Student: The target is the secreted actinomycete antigen MPT53: MPRRLTASLAAAAILLAACGPSNAESERSDNAASTPPAAHGQTARVPTQLQFSAKTLDGQPFSGESLSGRPSVLWFWAPWCPRCQRDAPTVAQVAAANAAVTFVGVAARAQLSDMRSFVDTYRLGGITQLDDTDGTIWARFGVTHQPAYAFVDSKGSVDVVKDSMPESQLTERVRALAAR

The starting binder is a nanobody: QVQLVESGGGVVQTGDSLMLSCTVSGHTRSIVQAGWFRQTPRKQREFVAAIRWIDGTTIYGNSVKGRFTVSRDNAKNMVYLRMNSLKPEDTAVYFCAVFITTTDDDDDGDYDEYWGQGTQVTVSS

Here is the predicted structure of the unmutated complex.
């Protein structure tokens, strides 16, 4: 069929335009969907544990799906918990030293003001902190007692450690997670 | 098996003081921490105060700091909450809680949580 008439315009000129690299890749995509609706980030690979919505301690919306495709550590804590208080400086230090891994705190079992005070006291403001006063994120990871850690690799594999964590162990786990 | 019994709740007036007690019995392993929590209708349970069992180190929720004091008596296995300068906002059911190791290894991080049935505190304006 005569697509030749279009060749002439090509256009060069449009160049212009074309600034669009127009070519649909596979044949099936002739349907000109301008962009297939990108799965939000990598929702097609999102483990069930990350399919949640939350608010940060500052009230900003947060989607657990935003962690998909990247290595992350979720740290489950309560401000009155003795082992959480002991772990907090270690978590802050390891998170700051390992920017390739996203740390997220998941606070529960206290009021918001006490959670915020804990973050201030232990200088955890460099870590995204989620309000889980309803306990629904904890339940998603099978966490019933603090502290706990969920290690999520870039492929969506989740490993939950229901225990306090010494600095050397946390550092080792985080570096291993970043290499996967 | 482990039992926590709170006492000392009641109706008081703004500015009054009240002391809650909690008796812990039936445990065979070490208490790591004890504390007090409170709950009002349609609100989530709020942390009030906690005390580390071995050395008596205390921590307080921001809404009660300076007015409430938590203490314990190791010999009697009791936990106390002295509440001074009570306000209507302190009206709640108050729960005692203890955290007890799951094994004989006190340095392990694992523990069970035990809760009392709660005692009502009502502060009239």
């Amino acid at each position: 069929m005569p697509r030749r008439l279009t060749a002439s315009l090509a256009a060069a000129a449009i160049l212009l335009a074309a600034c669009g690299p127009s070519n649909a890749e596979s044949e099936r995509s002739d349907n000109a969907a301008s962009t297939p609706p990108a799965a939000h980030g990598q929702t097609a690979r999102v483990p069930t544990q990350l399919q949640f919505s939350a608010k940060t301690l500052d009230g900003q919306p947060f989607s657990g799906e935003s962690l998909s495709g990247r290595p992350s550590v979720l740290w489950f804590w309560a401000p009155w918990c003795p082992r959480c208080q002991r772990d907090a400086p270690t978590v802050a230090q390891v998170a700051a030293a390992n920017a390739a891994v996203t740390f997220v705190g998941v606070a529960a079992r206290a009021q918001l003001s006490d959670m915020r005070s804990f973050v201030d006291t232990y200088r955890l403001g460099g870590i995204t902190q989620l309000d889980d006063t309803d306990g629904t994120i904890w339940a998603r990871f099978g966490v019933t007692h603090q502290p706990a850690y969920a290690f999520v690799d870039s492929k969506g594999s989740v490993d939950v450690v229901k225990d306090s964590m010494p600095e050397s162990q946390l550092t080792e786990r985080v570096r291993a997670l970043a290499a996967r | 098996q482990v039992q926590l019994v709170e006492s000392g709740g009641g109706v008081v007036q703004t500015g009054d003081s009240l002391m809650l007690s909690c008796t812990v019995s039936g445990h065979t392993r070490s208490i790591v921490q004890a504390g007090w929590f409170r709950q009002t209708p349609r609100k989530q349970r709020e942390f009030v105060a906690a005390i580390r069992w071995i050395d008596g180190t205390t921590i307080y929720g921001n809404s009660v700091k300076g007015r409430f004091t938590v203490s314990r008596d190791n010999a009697k296995n009791m936990v106390y909450l002295r509440m001074n300068s009570l306000k209507p906002e302190d009206t709640a059911v108050y729960f005692c809680a203890v955290f007890i190791t799951t094994t004989d290894d006190d340095d392990d991080g694992d523990y069970d949580e035990y809760w009392g049935q709660g005692t009502q505190v009502t502060v009239s304006s």

Where do they meet?

Tutor: The site centres on target Trp80, with Arg109, His145 and Gln146 nearby, and extends over the target's helical Arg83 and Arg86 to its Asp163 to Pro166 loop. All structures and binding changes here are computed, not measured. Numbering runs sequentially along each chain, not by an antibody scheme, and residues are the binder's unless marked as the target's.

Student: How does Val32 to Phe with Ile59 to Leu stack up against the starting design?

Tutor: Ahead on predicted binding, so it becomes the running best. In CDR1, Val32 has no lasting contact, whereas Phe32 rests against target Pro82 and Arg83. In CDR2, Ile59 only grazes the target, while Leu59 settles against target Trp80. Either gain in packing could be responsible.

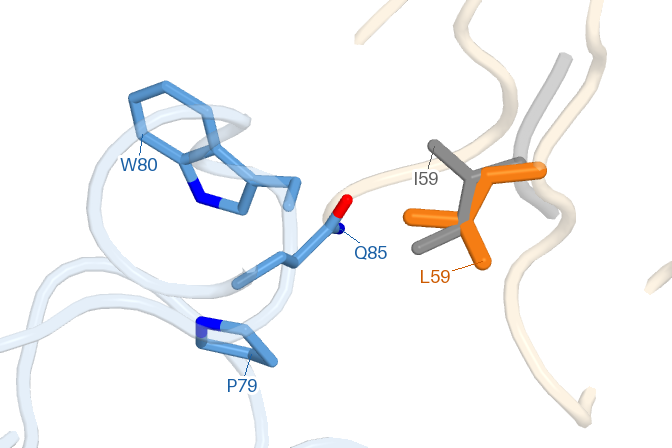
Ile59 (gray) to Leu (orange), with target Pro79, Trp80 and Gln85 (blue). Here and below, any dashes link polar atoms that lie close in one sampled model; a bond that most other predictions lack is treated as absent in the text.

Student: Should Tyr111 to Glu with Glu113 to Ser go into affinity maturation?

Tutor: No; predicted binding falls sharply. In CDR3, Tyr111 lies against target Arg83 and hydrogen-bonds to target Gln146, while Glu113 forms a salt bridge with target Arg109 and a hydrogen bond with target His145. The variant cannot be placed reliably, plausibly because it loses both the ring and that charge pair.

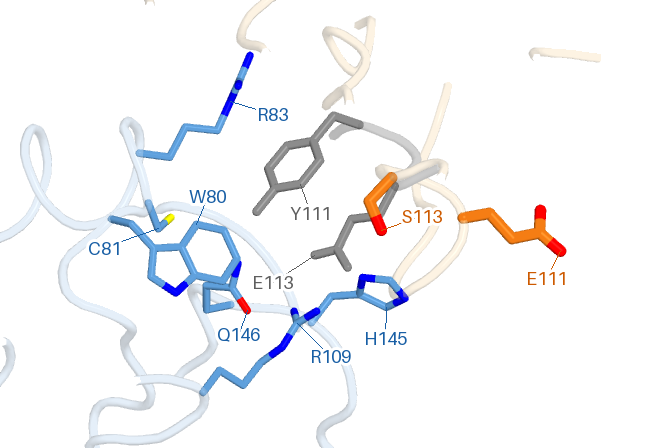
Tyr111 to Glu and Glu113 to Ser, overlaid on the earlier pose, with target Arg83, Arg109, His145 and Gln146.

Student: Rate Gln33 to Gly with Tyr111 to Glu as positive, negative or null for affinity.

Tutor: Negative, by prediction. Gln33 in CDR1 hydrogen-bonds to the backbone of target Trp80 and touches target Pro82. Glycine has no side chain to do that, and the Tyr111 ring goes too. The resulting pose is uncertain, and the blame cannot be divided.

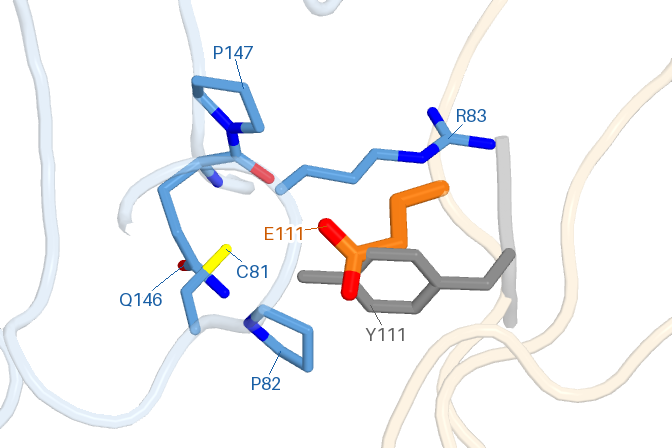
Tyr111 to Glu, with target Arg83 and Gln146.

Student: Should I expect Thr101 to Ser to boost binding?

Tutor: No, expect essentially no change. Neither side chain engages the target from this CDR3 position, so the lost methyl group seems unimportant. Thr101 stays.

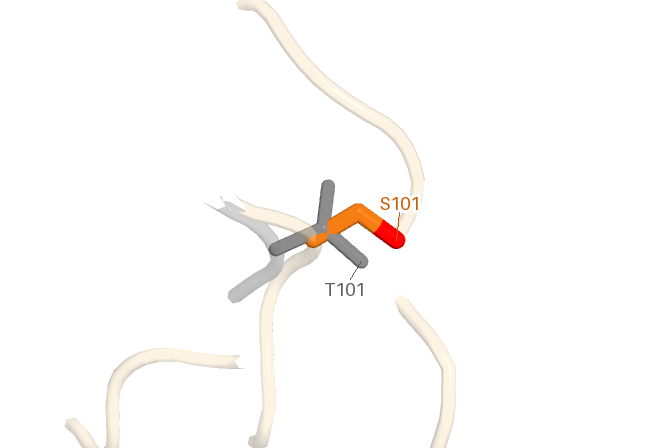
Thr101 to Ser, with no target residue nearby.

Student: How does Glu113 to Arg compare with the running best?

Tutor: Far behind in predicted binding, with no dependable pose. The swap puts a positive charge where glutamate pairs with target Arg109, probably turning attraction into repulsion. Because it comes alone, it shows that this position matters.

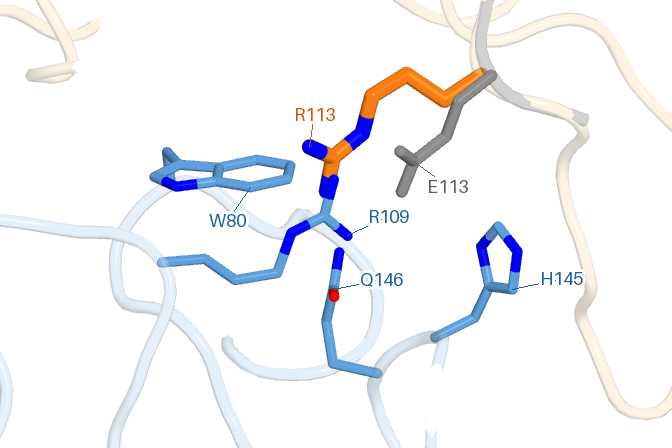
Glu113 to Arg, overlaid on the earlier pose, with target Arg109 and His145.

Student: Should Asp106 to Thr, Tyr111 to Phe and Glu113 to Leu go forward together?

Tutor: No; they are predicted to undermine binding. Asp106 in CDR3 bonds to target Arg83 through its backbone, which threonine could also do. But Phe111 lacks a hydroxyl to offer target Gln146, and Leu113 has no charge for target Arg109. Those losses are likelier causes, though the variant's placement is unclear.

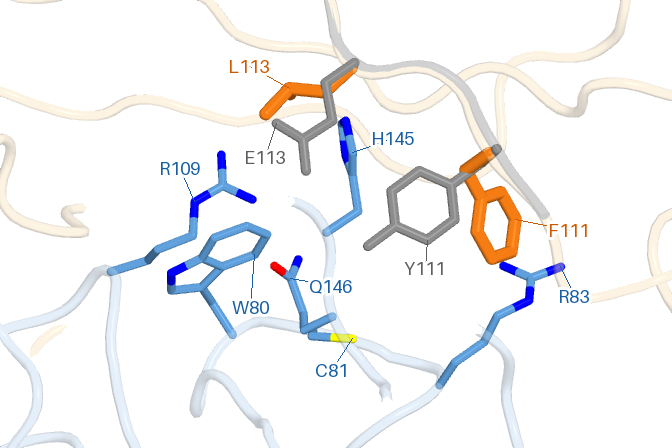
Tyr111 to Phe and Glu113 to Leu, overlaid on the earlier pose, with target Arg109, His145 and Gln146.

Student: Is Phe99 to Tyr positive, negative or null?

Tutor: Negative for predicted affinity. Phe99 in CDR3 presses against target Trp80, and with tyrosine no trustworthy pose emerges. The only addition is a hydroxyl, which suggests this spot has little tolerance for extra bulk or polarity.

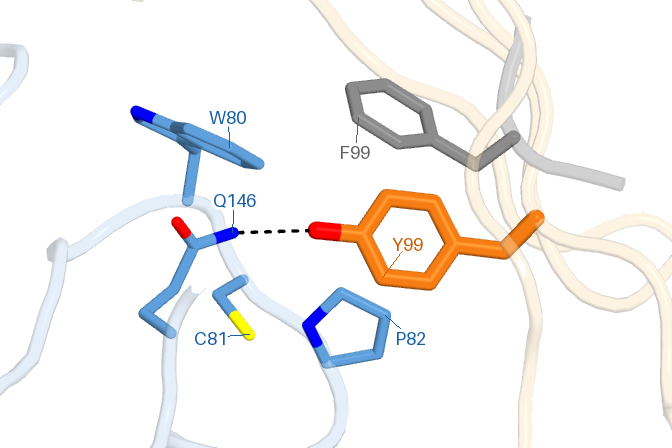
Phe99 to Tyr, with target Trp80, Pro82 and Gln146.

Student: Should I expect a boost from Arg52 to Asn with Asp110 to Asn?

Tutor: Yes, a boost is predicted, and both join the running best. Asp110 in CDR3 sits near target Asp163, another negative charge. Neutral Asn110 merely brushes that area, and the Gly109 backbone gains a hydrogen bond to target Arg83. Relieved repulsion is a plausible reason, though position 52 in CDR2, without steady contact either way, may contribute.

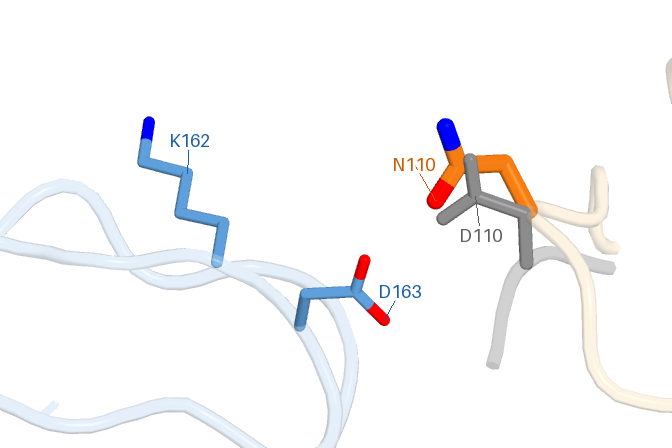
Asp110 to Asn, with target Lys162 and Asp163.

Student: How does the trial with Asp55 to Gly, Thr101 to Ser and Thr103 to Asp stack up?

Tutor: Behind the running best, as modelled. None of these CDR2 and CDR3 positions holds the target before or after. Elsewhere, Asn52 gains packing against target Pro82, while Tyr111 loses its packing against target Arg83, so the effect may come indirectly through loop shape.

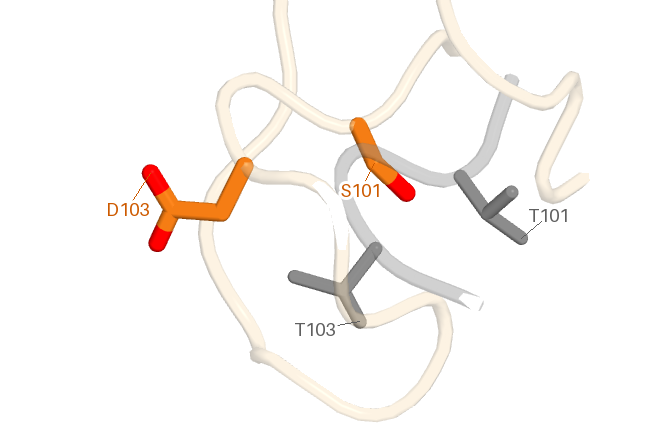
Thr101 to Ser and Thr103 to Asp, with no target residue nearby.

Student: Should Ser30 to Asn go into affinity maturation?

Tutor: Yes; predicted binding improves greatly, making this the running best. Neither residue at this CDR1 position makes a steady contact with the target, so the contacts do not explain the gain.

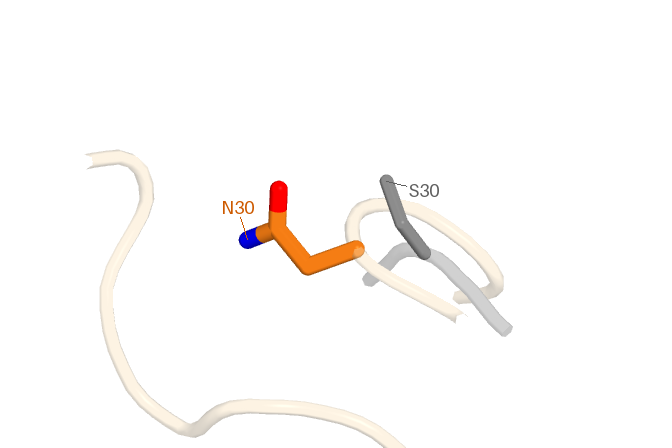
Ser30 to Asn, with no target residue nearby.

Student: How would you rate Asp108 to Tyr, Gly109 to Lys and Tyr111 to His for affinity?

Tutor: Null, by prediction, so none is kept. Tyr108 trades a backbone bond to target Arg83 for one to target Ser164, and lies against target Arg86, Met165 and Pro166. Lys109 forms a salt bridge with target Asp163, as does Asp107 with target Arg86. But His111 loses tyrosine's hydrogen bonds to target Gln146. Gains and losses may cancel.

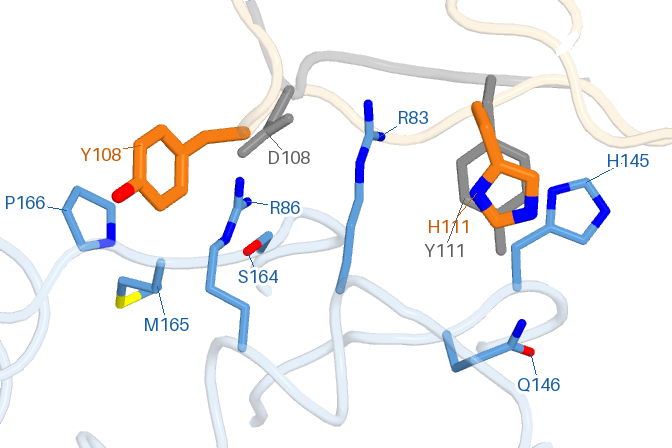
Asp108 to Tyr and Tyr111 to His, with target Arg86, Gln146, Ser164, Met165 and Pro166.

Student: Should I expect Asp108 to Glu, Gly109 to Trp and Tyr111 to Gln to boost binding?

Tutor: No, expect a decline. Positions 108 and 109 both lose their backbone bonds to target Arg83, although Trp109 leans on it. Gln111 keeps the bond to the backbone of target Gln146, but loses the one to its side chain and the packing against target His145. The added bulk apparently cannot compensate.

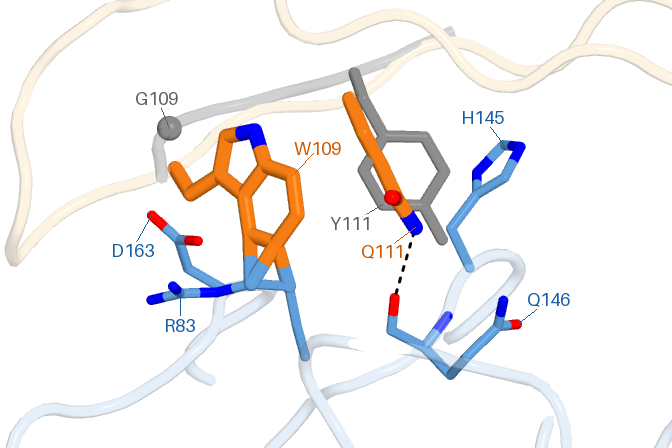
Tyr111 to Gln and Gly109 to Trp, with target Arg83, His145, Gln146 and Asp163.

Student: Where does Thr57 to Ser stand against the running best?

Tutor: Roughly level in predicted binding, so the running best is unchanged. The pose shifts, but this CDR2 position has no stable target contact with either residue.

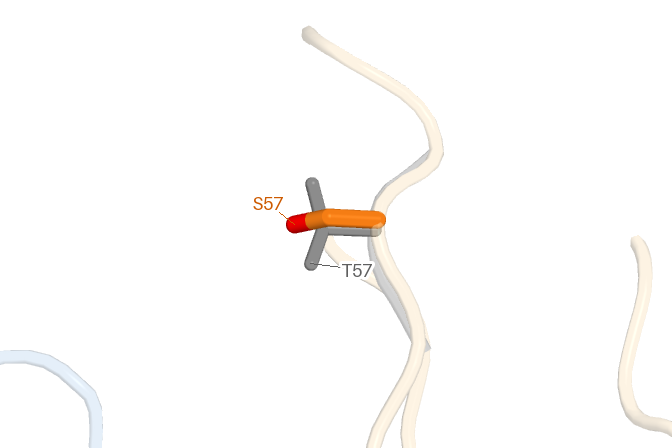
Thr57 to Ser, with no target residue nearby.

Student: Should Leu59 to Asp, Phe99 to Gln and Glu113 to Pro go forward?

Tutor: No; modelled binding is far worse, with no reliable pose. Two hydrophobic partners of target Trp80 become polar, while proline removes the charge facing target Arg109 and constrains the backbone. Any of these could hurt.

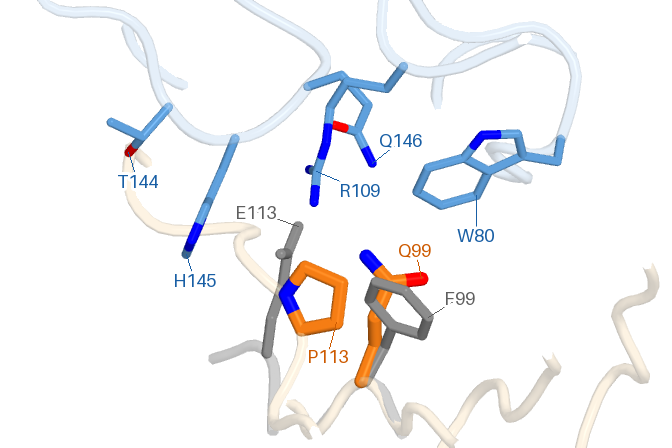
Glu113 to Pro and Phe99 to Gln, overlaid on the earlier pose, with target Trp80, Arg109 and His145.

Student: Rate Ile54 to Arg, Thr57 to Ser and Asp108 to Phe for affinity.

Tutor: Positive, as predicted, and all three enter the running best. Phe108 keeps the backbone bond to target Arg83 and lays its ring on target Ser164, Met165 and Pro166. The backbones of Asp106 and Asp107 gain bonds to target Arg83, and Asp107 also to target Arg86. Positions 54 and 57 remain out of contact, so Phe108 is the likeliest contributor, though no trial isolates it.

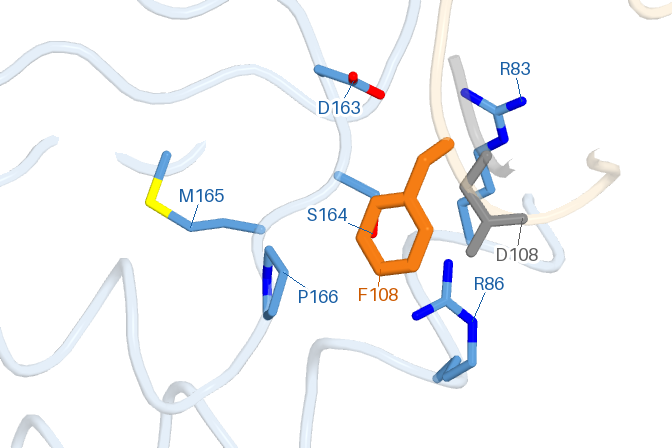
Asp108 to Phe, with target Arg83, Arg86, Ser164, Met165 and Pro166.

Student: Should I expect stronger binding from Leu59 to Tyr with Gly109 to Ala?

Tutor: No, expect a steep decline. Tyr59 still meets target Trp80 and adds target Pro79, and Gln33 gains packing against that tryptophan. However, Ala109 loses glycine's backbone bond to target Asp163, and Phe108 loses its bond to target Arg83. Alanine may distort the loop, but Lys109 appears in a level variant, so glycine is not clearly essential and Tyr59 may share the blame.

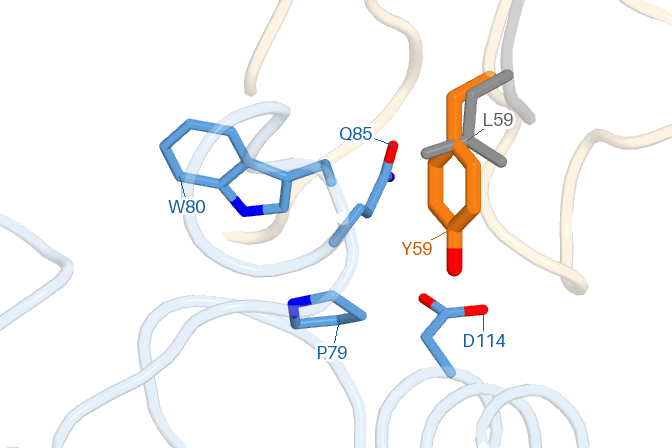
Leu59 to Tyr, with target Pro79, Trp80, Gln85 and Asp114.

Student: Which design is best overall?

Tutor: The one carrying Asn30, Phe32, Asn52, Arg54, Ser57, Leu59, Phe108 and Asn110. It has a confidently modelled interface and is predicted to bind far better than the start: QVQLVESGGGVVQTGDSLMLSCTVSGHTRNIFQAGWFRQTPRKQREFVAAINWRDGSTLYGNSVKGRFTVSRDNAKNMVYLRMNSLKPEDTAVYFCAVFITTTDDDDFGNYDEYWGQGTQVTVSS

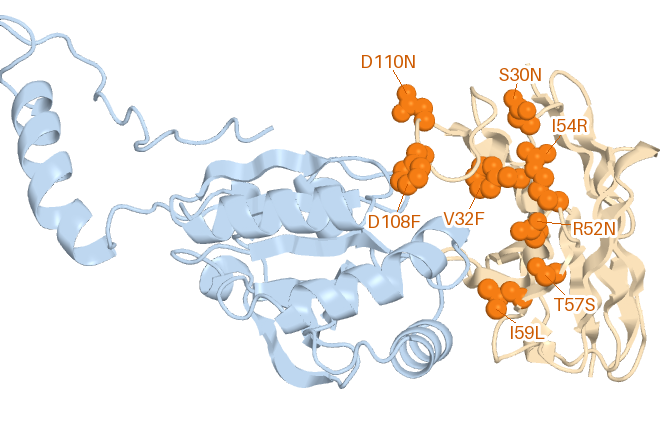
The final complex, with the target pale blue, the binder pale orange and side chains that differ from the start as orange spheres.

Student: What does this target want from a binder?

Tutor: The predictions favor hydrophobic side chains around target Trp80: framework Phe37 and Phe47, plus Leu59 and Phe99, with Gln33 bonding to its backbone. They favor acidic Glu113 opposite target Arg109, and Tyr111, whose ring packs while its hydroxyl is available to target Gln146. Framework Glu46 and Asn62 add hydrogen bonds, though no swap tests them.

They also appear to favor an aromatic residue at 108 against target Met165 and Pro166, a neutral one at 110 near target Asp163, and a backbone from 106 to 109 free to bond with target Arg83. Asn30 is favored for reasons the contacts leave open. They argue against reversing the charge at 113 or adding a hydroxyl at 99 and, less directly, against replacing Tyr111 or combining Tyr59 with Ala109.